# Mutating an antibody Fv against ribosomal protein eL20

The surface covered by this antibody was mostly an exposed beta sheet, bordered by a helix and by a stretch near the target's C-terminus. The target was large ribosomal subunit protein eL20 from Methanomethylophilaceae.

Target sequence: MKAFRITGTYANPRKRQDFSIEMSGIDEVAVREKALSTLGSKHKLKRREIEIESIVEVPRDQVQSHVVQYEIGE

Starting Fv: VH: QVQLQESGPGLVEPSGTLSLTCAVSGGSISSWTSWTWVRQTPGTGLEWIGEINYDGKPNYNPSLKSRVTISVDKSKNQFSLKLSSVIAADTAAYYCARTGEFSTSLVYWGQGTLVTVSS VL: DIQMTQSPSSLSASVGDRVSITCRASQNVRSLRNWYQQKPGKAPKLLINAASNRQSGVPSRVSGSGSGTDFTLTISSLQSEDFATYYCQQGYNVPRTFGQGTKVEIK

Co-folded model of the target and the binder:
Amino acid sequence: MKAFRITGTYANPRKRQDFSIEMSGIDEVAVREKALSTLGSKHKLKRREIEIESIVEVPRDQVQSHVVQYEIGE
Amino acid sequence: QVQLQESGPGLVEPSGTLSLTCAVSGGSISSWTSWTWVRQTPGTGLEWIGEINYDGKPNYNPSLKSRVTISVDKSKNQFSLKLSSVIAADTAAYYCARTGEFSTSLVYWGQGTLVTVSS
Amino acid sequence: DIQMTQSPSSLSASVGDRVSITCRASQNVRSLRNWYQQKPGKAPKLLINAASNRQSGVPSRVSGSGSGTDFTLTISSLQSEDFATYYCQQGYNVPRTFGQGTKVEIK
Repeated sequence: MKAFRITGTYANPRKRQDFSIEMSGIDEVAVREKALSTLGSKHKLKRREIEIESIVEVPRDQVQSHVVQYEIGE
Repeated sequence: QVQLQESGPGLVEPSGTLSLTCAVSGGSISSWTSWTWVRQTPGTGLEWIGEINYDGKPNYNPSLKSRVTISVDKSKNQFSLKLSSVIAADTAAYYCARTGEFSTSLVYWGQGTLVTVSS
Repeated sequence: DIQMTQSPSSLSASVGDRVSITCRASQNVRSLRNWYQQKPGKAPKLLINAASNRQSGVPSRVSGSGSGTDFTLTISSLQSEDFATYYCQQGYNVPRTFGQGTKVEIK
């Protein structure tokens, strides 16, 4: 399990909104799917309305989400 | 419309504890927003103090070391700042703020409150 | 910490002028680049987030551009309500650091 920071923007009815979230996963493909599912479910967005701009693996000491830090273990 | 208002003592003695509360109206705390404290002085400008999300786990500015505590009271729809062992350099205007969902940009701001550390 | 260096620290301009404020980040902050406006006695107000996205109520004369390390706020035709102090901020890493500010004054 690795930690990733996913950044980008998504469509809100009239304005694009930024996002920055952290997810645990095996690789970029897994966390991309997690991010799309989370954003789509929460805001009822189609995948075309979500633009992922970066996915970066984050070292343990730079992880900001305590849940993700727990999930990636020691 | 989300509105934020700071409250607390405007004067704190050196080595004491600065304690502020931010009351939130027009919206509820959620797990995909962060509740943030920022302070401002003419000499240092805007300084990000720390943030806390709904799950109660804060992130703090390392420059404030372990002197800072940010916590949430969900039953009152409030979050708070405590800064211990205050010195003159902690005299500032203190703002509470909130991000948008999934965001780190500060969309909603309180009006600010001046806190003076007396000599 | 990511250092945010803002330039210039102040400028004087007339109504109708085009002004630009630049910000340099010590590390790539991706699109997590914000601009705030602050008037005396008031809280900062978010103008631009996500590098170039204008907030509700922000006029089209205000725009953001640039890269994750060098980025610019431009006011294409300065109006009287634009005289204020402007701050850049990165939201990529904790602490979410601000630039030192740029005061825009009437000439």

Residues are numbered sequentially along each chain, without an antibody numbering scheme. All structures were modeled, and the binding effects estimated from them have not been tested experimentally.

1. The first variant put tyrosine in place of light Arg54 and leucine in place of light Tyr92. The arginine's backbone had hydrogen-bonded to target Lys15, while Tyr92 had rested against target Arg5 and Thr7. Predicted affinity was far lower than for the starting design. No reliable binding mode emerged, and either mutation could have been responsible.

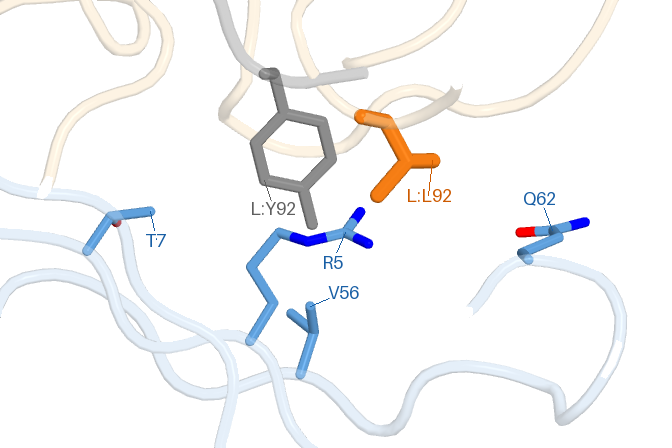
Leucine in place of light Tyr92 near target Arg5, Thr7, Val56 and Gln62, with the old side chain gray, the new one orange and target residues blue. Each close-up shows one of several predicted models, with close polar atoms joined by dashes; the text goes by what most predictions agree on, which may be fewer bonds.

2. Asparagine was put in place of light Arg96, a hydrogen-bond partner of target Gln64. This was expected to reduce affinity sharply, and the Fv could not be placed with confidence. Asparagine can also form hydrogen bonds, but it may have been too short to reach.

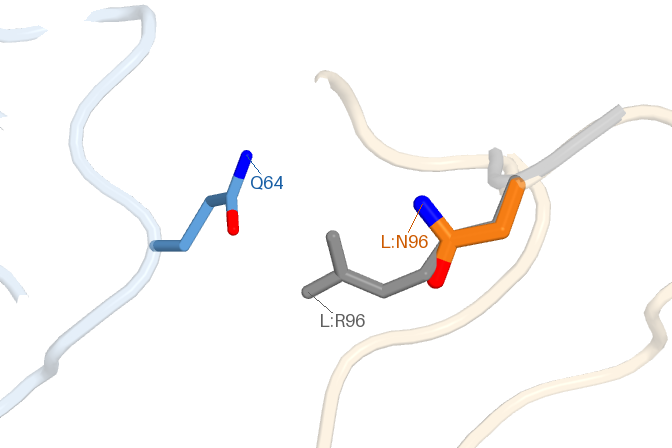
Asparagine in place of light Arg96, overlaid on the earlier pose beside target Gln64.

3. Aspartate went in place of light Leu32, which had lain against target Thr7, Asp18 and Ser20. The mutation was predicted to be strongly deleterious, leaving no trustworthy pose. It probably both removed nonpolar packing and set a negative charge beside that of target Asp18.

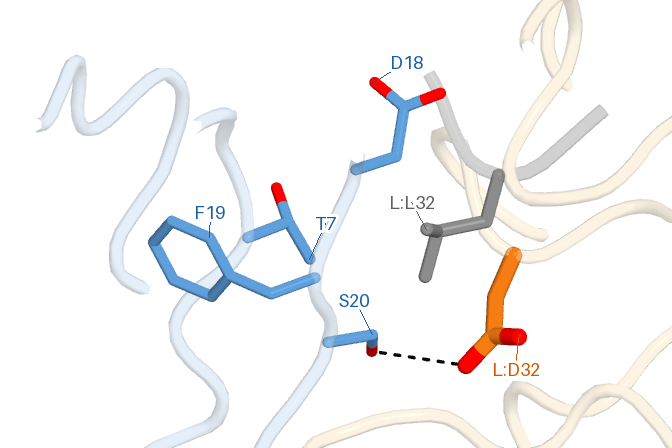
Aspartate in place of light Leu32, with target Thr7, Asp18, Phe19 and Ser20.

4. This variant combined aspartate in place of light Asn49 with leucine in place of light Arg96. The original residues had hydrogen-bonded to target Asp18 and Gln64, respectively. Predicted affinity fell steeply, and the complex was uncertain. Repulsion from Asp18 and loss of the Gln64 bond were both plausible causes.

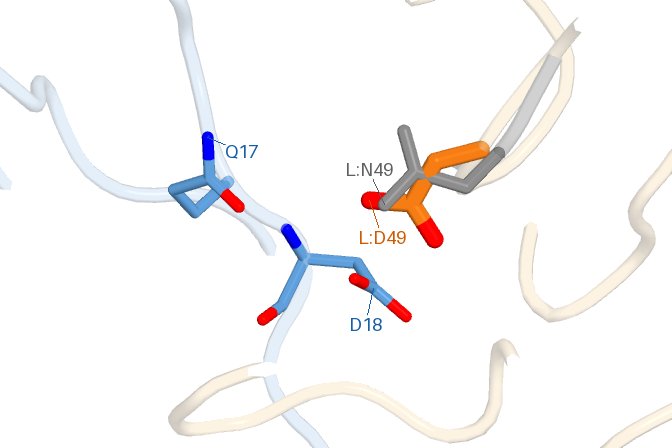
Aspartate in place of light Asn49, overlaid on the earlier pose near target Gln17 and Asp18.

5. Serine in place of heavy Glu101 was paired with aspartate in place of light Ala50. Glu101 had packed against and hydrogen-bonded to target His43, with its backbone bonding to target Tyr10; Ala50 had touched target Asp18. The pair was expected to reduce affinity greatly and gave no dependable pose. Serine may have fallen short of His43, or the added acid may have repelled Asp18.

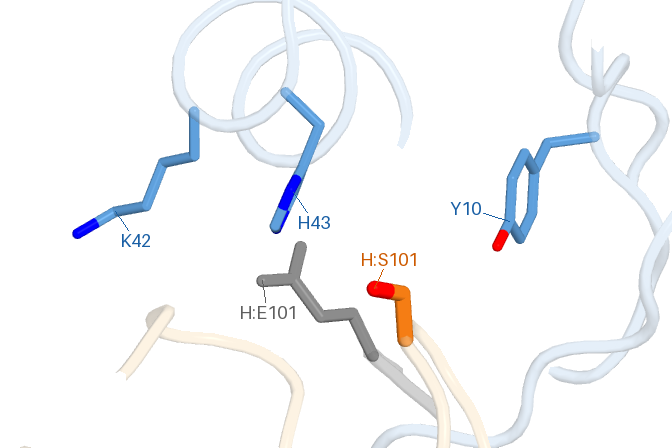
Serine in place of heavy Glu101, with target Tyr10, Lys42 and His43.

6. Threonine went in place of light Asn53, which had hydrogen-bonded to the backbone of target Arg16, and aspartate in place of light Asn93, which had bonded to target Arg5. Predicted affinity was much lower, with no well-defined complex. An aspartate beside an arginine would ordinarily look attractive, and the contacts did not reveal which mutation was costly.

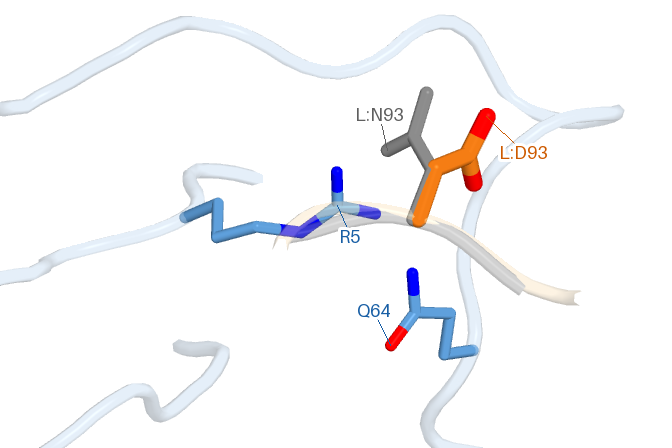
Aspartate in place of light Asn93, overlaid on the earlier pose near target Arg5 and Gln64.

7. Leucine was put in place of light Ser31, a hydrogen-bond partner of target Glu53. The mutation was expected to enhance affinity, and this variant became the running best. Leu31 packed against target Gly8 and Glu53 and bonded to Glu53 through its own backbone. Because glycine has no side chain, it probably left a patch of sheet open for leucine to cover.

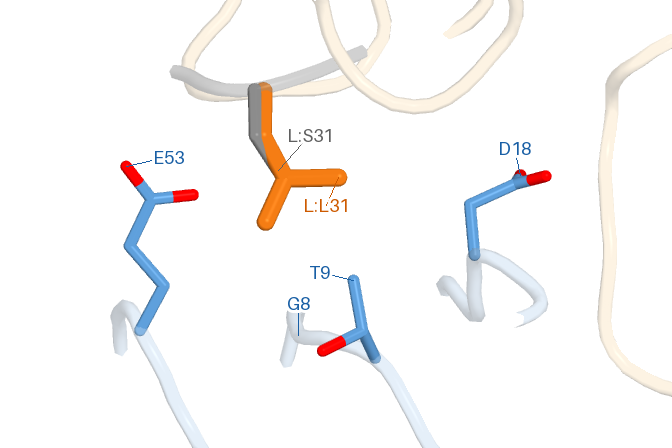
Leucine in place of light Ser31, with target Gly8, Thr9, Asp18 and Glu53.

8. Tyrosine went in place of heavy Asp55, which had only grazed target Val67. The change was predicted to be about neutral and was not kept. Tyr55 hydrogen-bonded to the backbone of target Glu22 and packed against target Gln64 and Ser65, while heavy Asn53, Tyr54 and Lys57 gained hydrogen bonds. Losses apparently offset these gains: heavy Lys57 left target His66, heavy Asn59 released the backbone of target Gln64, and heavy Glu101 lost a salt bridge with target Lys42.

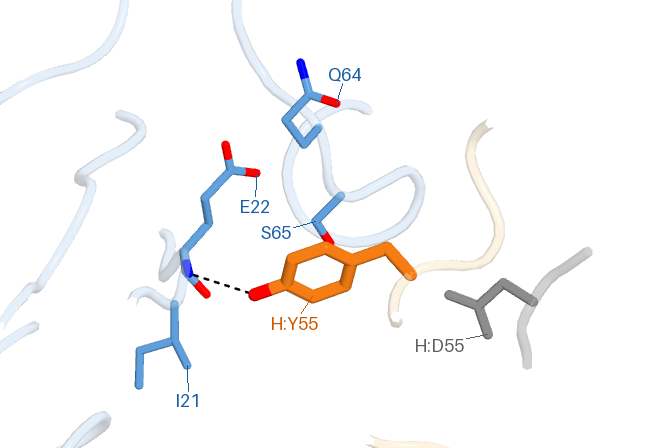
Tyrosine in place of heavy Asp55, with the old binder overlaid on the new pose near target Ile21, Glu22, Gln64 and Ser65.

9. Valine in place of heavy Phe102 came with lysine in place of light Asn49. Phe102 had sat among target Phe19, Ile21, Thr38, Leu39, Lys42 and His43, pairing backbones with target Ser20; Asn49 had touched and bonded to target Asp18. Predicted affinity dropped far below that of the running best, and no convincing pose was found. Valine may have underfilled the pocket, or lysine may have fitted poorly despite its complementary charge.

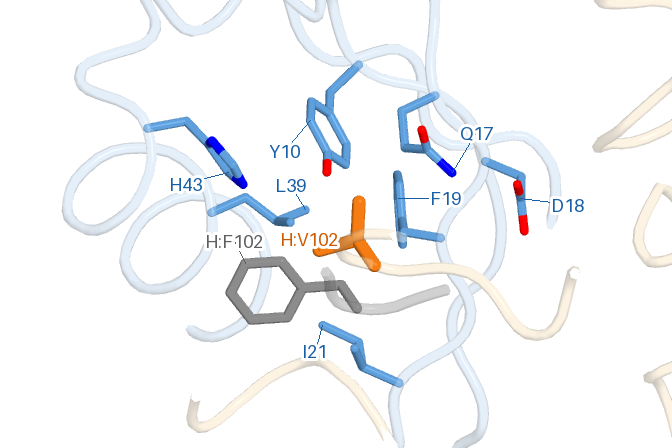
Valine in place of heavy Phe102, overlaid on the earlier pose among target residues including Tyr10, Phe19, Ile21, Leu39 and His43.

10. Glycine was put in place of light Tyr92, which had packed against target Arg5 and Thr7. This was predicted to be highly deleterious. Gly92 made only glancing contact with target Arg5 and Gln64, suggesting that the ring had supplied important coverage of the sheet.

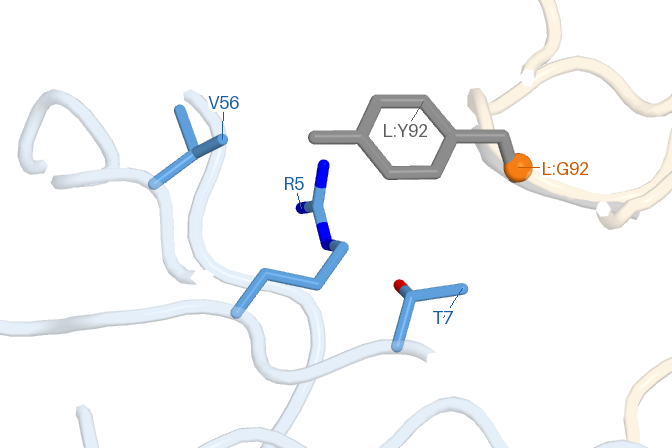
Glycine in place of light Tyr92, with target Arg5, Thr7 and Val56.

11. Leucine in place of heavy Pro58 was combined with isoleucine in place of heavy Phe102. The proline had just brushed target His66, and the phenylalanine had occupied the pocket between target Phe19, Ile21 and the helix. Predicted affinity was higher, and both mutations entered the running best. Leu58 made no lasting target contact. Ile102 kept the backbone pairing with target Ser20 and packed against target Tyr10, Phe19, Ile21 and His43, but no longer Thr38, Leu39 or Lys42. Heavy Trp32 and Tyr54 gained packing on target His43 and Ile21, respectively. The pocket evidently accepted an aliphatic side chain, although the gain could also have come from Leu58 reshaping its loop.

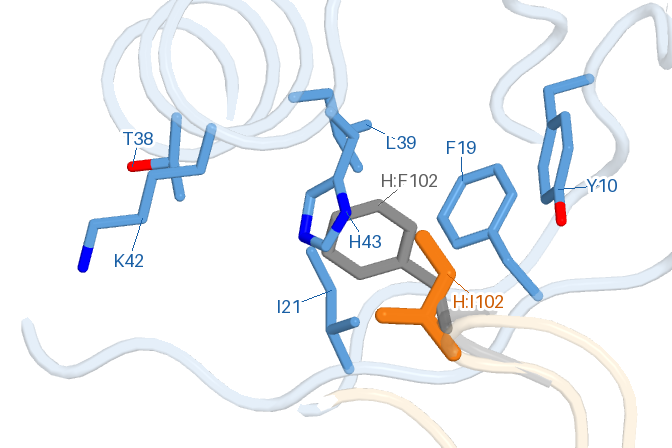
Isoleucine in place of heavy Phe102, with target Tyr10, Phe19, Ile21, Thr38, Leu39, Lys42 and His43.

12. Tyrosine in place of heavy Asp55 returned, now with tryptophan in place of light Tyr92. In the running best, Asp55 had bonded to target Ser65 and the backbones of His66 and Val67. Tyr92 had covered target Arg5 and Thr7, its backbone bonding to Arg5 and Gln64. The pair was predicted to be beneficial and became the running best. Tyr55 made the same contacts as in variant 8, while Trp92 kept the Arg5 and Thr7 contacts, lost the Gln64 bond and reached target Val56. The larger ring plausibly helped, but Tyr55 had been neutral in a different background, so neither mutation could take sole credit.

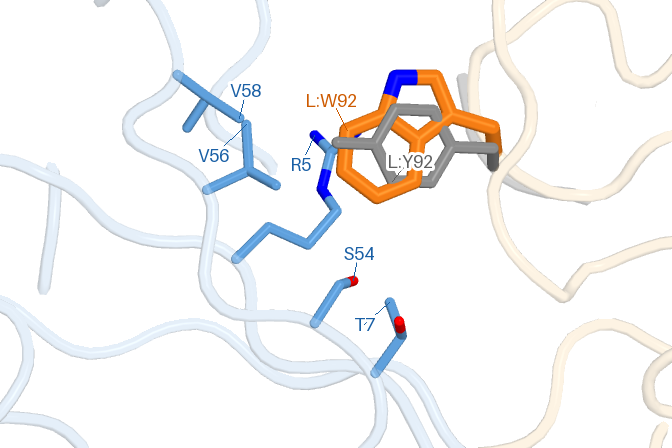
Tryptophan in place of light Tyr92, with target Arg5, Thr7, Ser54, Val56 and Val58.

13. Glycine went in place of light Trp92, which had spanned target Arg5, Thr7 and Val56. This was expected to reduce affinity, and tryptophan stayed. Gly92 retained the backbone bond to Arg5 but none of the packing. Contacts also shifted elsewhere, with light Asn49 and Asn53 gaining bonds and heavy Glu101 and Thr104 losing them. Together with variant 10, this pointed to the value of the ring itself.

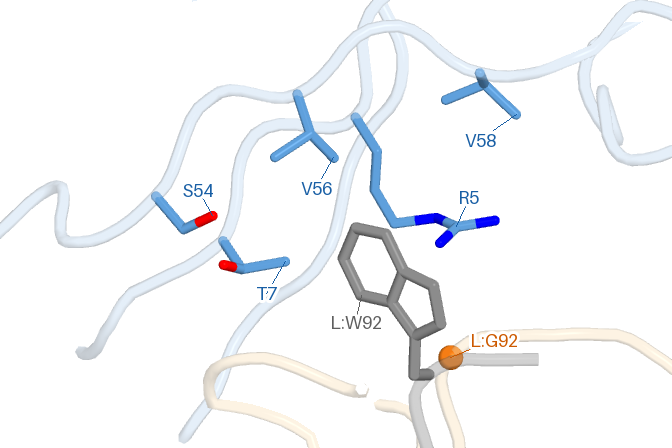
Glycine in place of light Trp92, with target Arg5, Thr7, Ser54, Val56 and Val58.

14. Tyrosine in place of heavy Asn59 accompanied proline in place of heavy Ser103. Asn59 had hydrogen-bonded to target Gln64, and Ser103 had touched and bonded to target Gln17 and Asp18. Predicted affinity was far lower, and the model settled on no reliable complex. Proline lacks both a hydroxyl and a backbone NH to donate hydrogen bonds, though crowding by tyrosine was also possible.

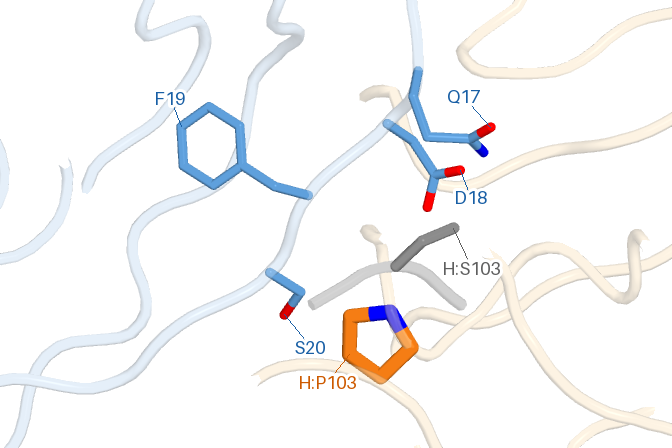
Proline in place of heavy Ser103, overlaid on the earlier pose near target Gln17, Asp18, Phe19 and Ser20.

15. Aspartate went in place of heavy Asn53, which had bonded to target Gln64, and lysine in place of heavy Thr104, which had bonded to target Asp18 through backbone and side chain. The combination was predicted to be severely deleterious, leaving the pose unresolved. Lysine may have been too long for the polar network around Asp18, or aspartate may have disturbed the Gln64 contact.

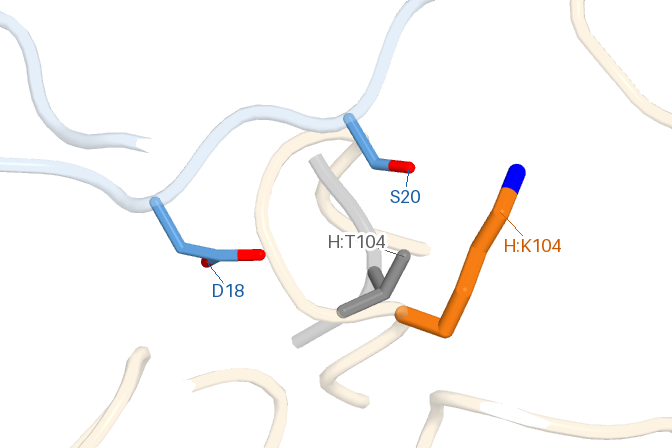
Lysine in place of heavy Thr104, overlaid on the earlier pose near target Asp18 and Ser20.

The best design overall was variant 12, which carried light Leu31 and Trp92 with heavy Tyr55, Leu58 and Ile102. Its predicted affinity was far higher than that of the starting Fv, and its interface was modeled with confidence.

Final Fv: VH: QVQLQESGPGLVEPSGTLSLTCAVSGGSISSWTSWTWVRQTPGTGLEWIGEINYYGKLNYNPSLKSRVTISVDKSKNQFSLKLSSVIAADTAAYYCARTGEISTSLVYWGQGTLVTVSS VL: DIQMTQSPSSLSASVGDRVSITCRASQNVRLLRNWYQQKPGKAPKLLINAASNRQSGVPSRVSGSGSGTDFTLTISSLQSEDFATYYCQQGWNVPRTFGQGTKVEIK

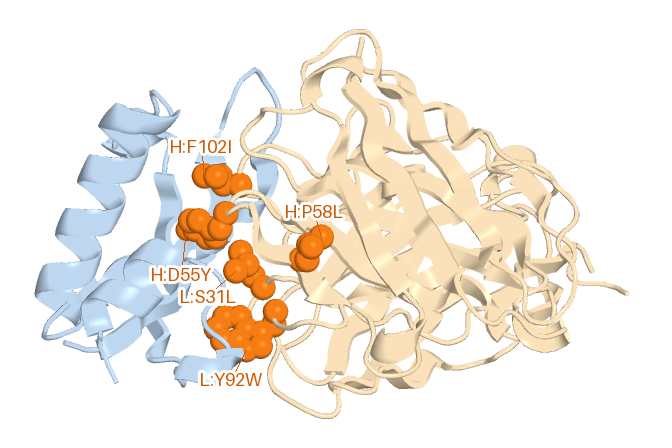
The final complex, with the target pale blue, the binder pale orange and side chains that differ from the start as orange spheres.

On this target, the predictions favored nonpolar coverage of the sheet: leucine at light 31 over target Gly8, leucine at light 32 over target Thr7 and Asp18, and a large aromatic at light 92 across target Arg5, Thr7 and Val56. At heavy 102, isoleucine or phenylalanine suited the pocket by target Phe19, Ile21 and His43 while pairing backbones with target Ser20.

The favored designs also surrounded target Asp18 with small, uncharged polar residues at heavy 103 to 105 and light 49. They kept heavy Glu101 by target His43, and heavy Asn53 and Asn59 by target Gln64. The predictions argued against glycine at light 92, asparagine in place of light Arg96, and aspartate at light 32. Other charges of either sign near target Asp18 also looked best avoided, although they were only tried alongside a second mutation.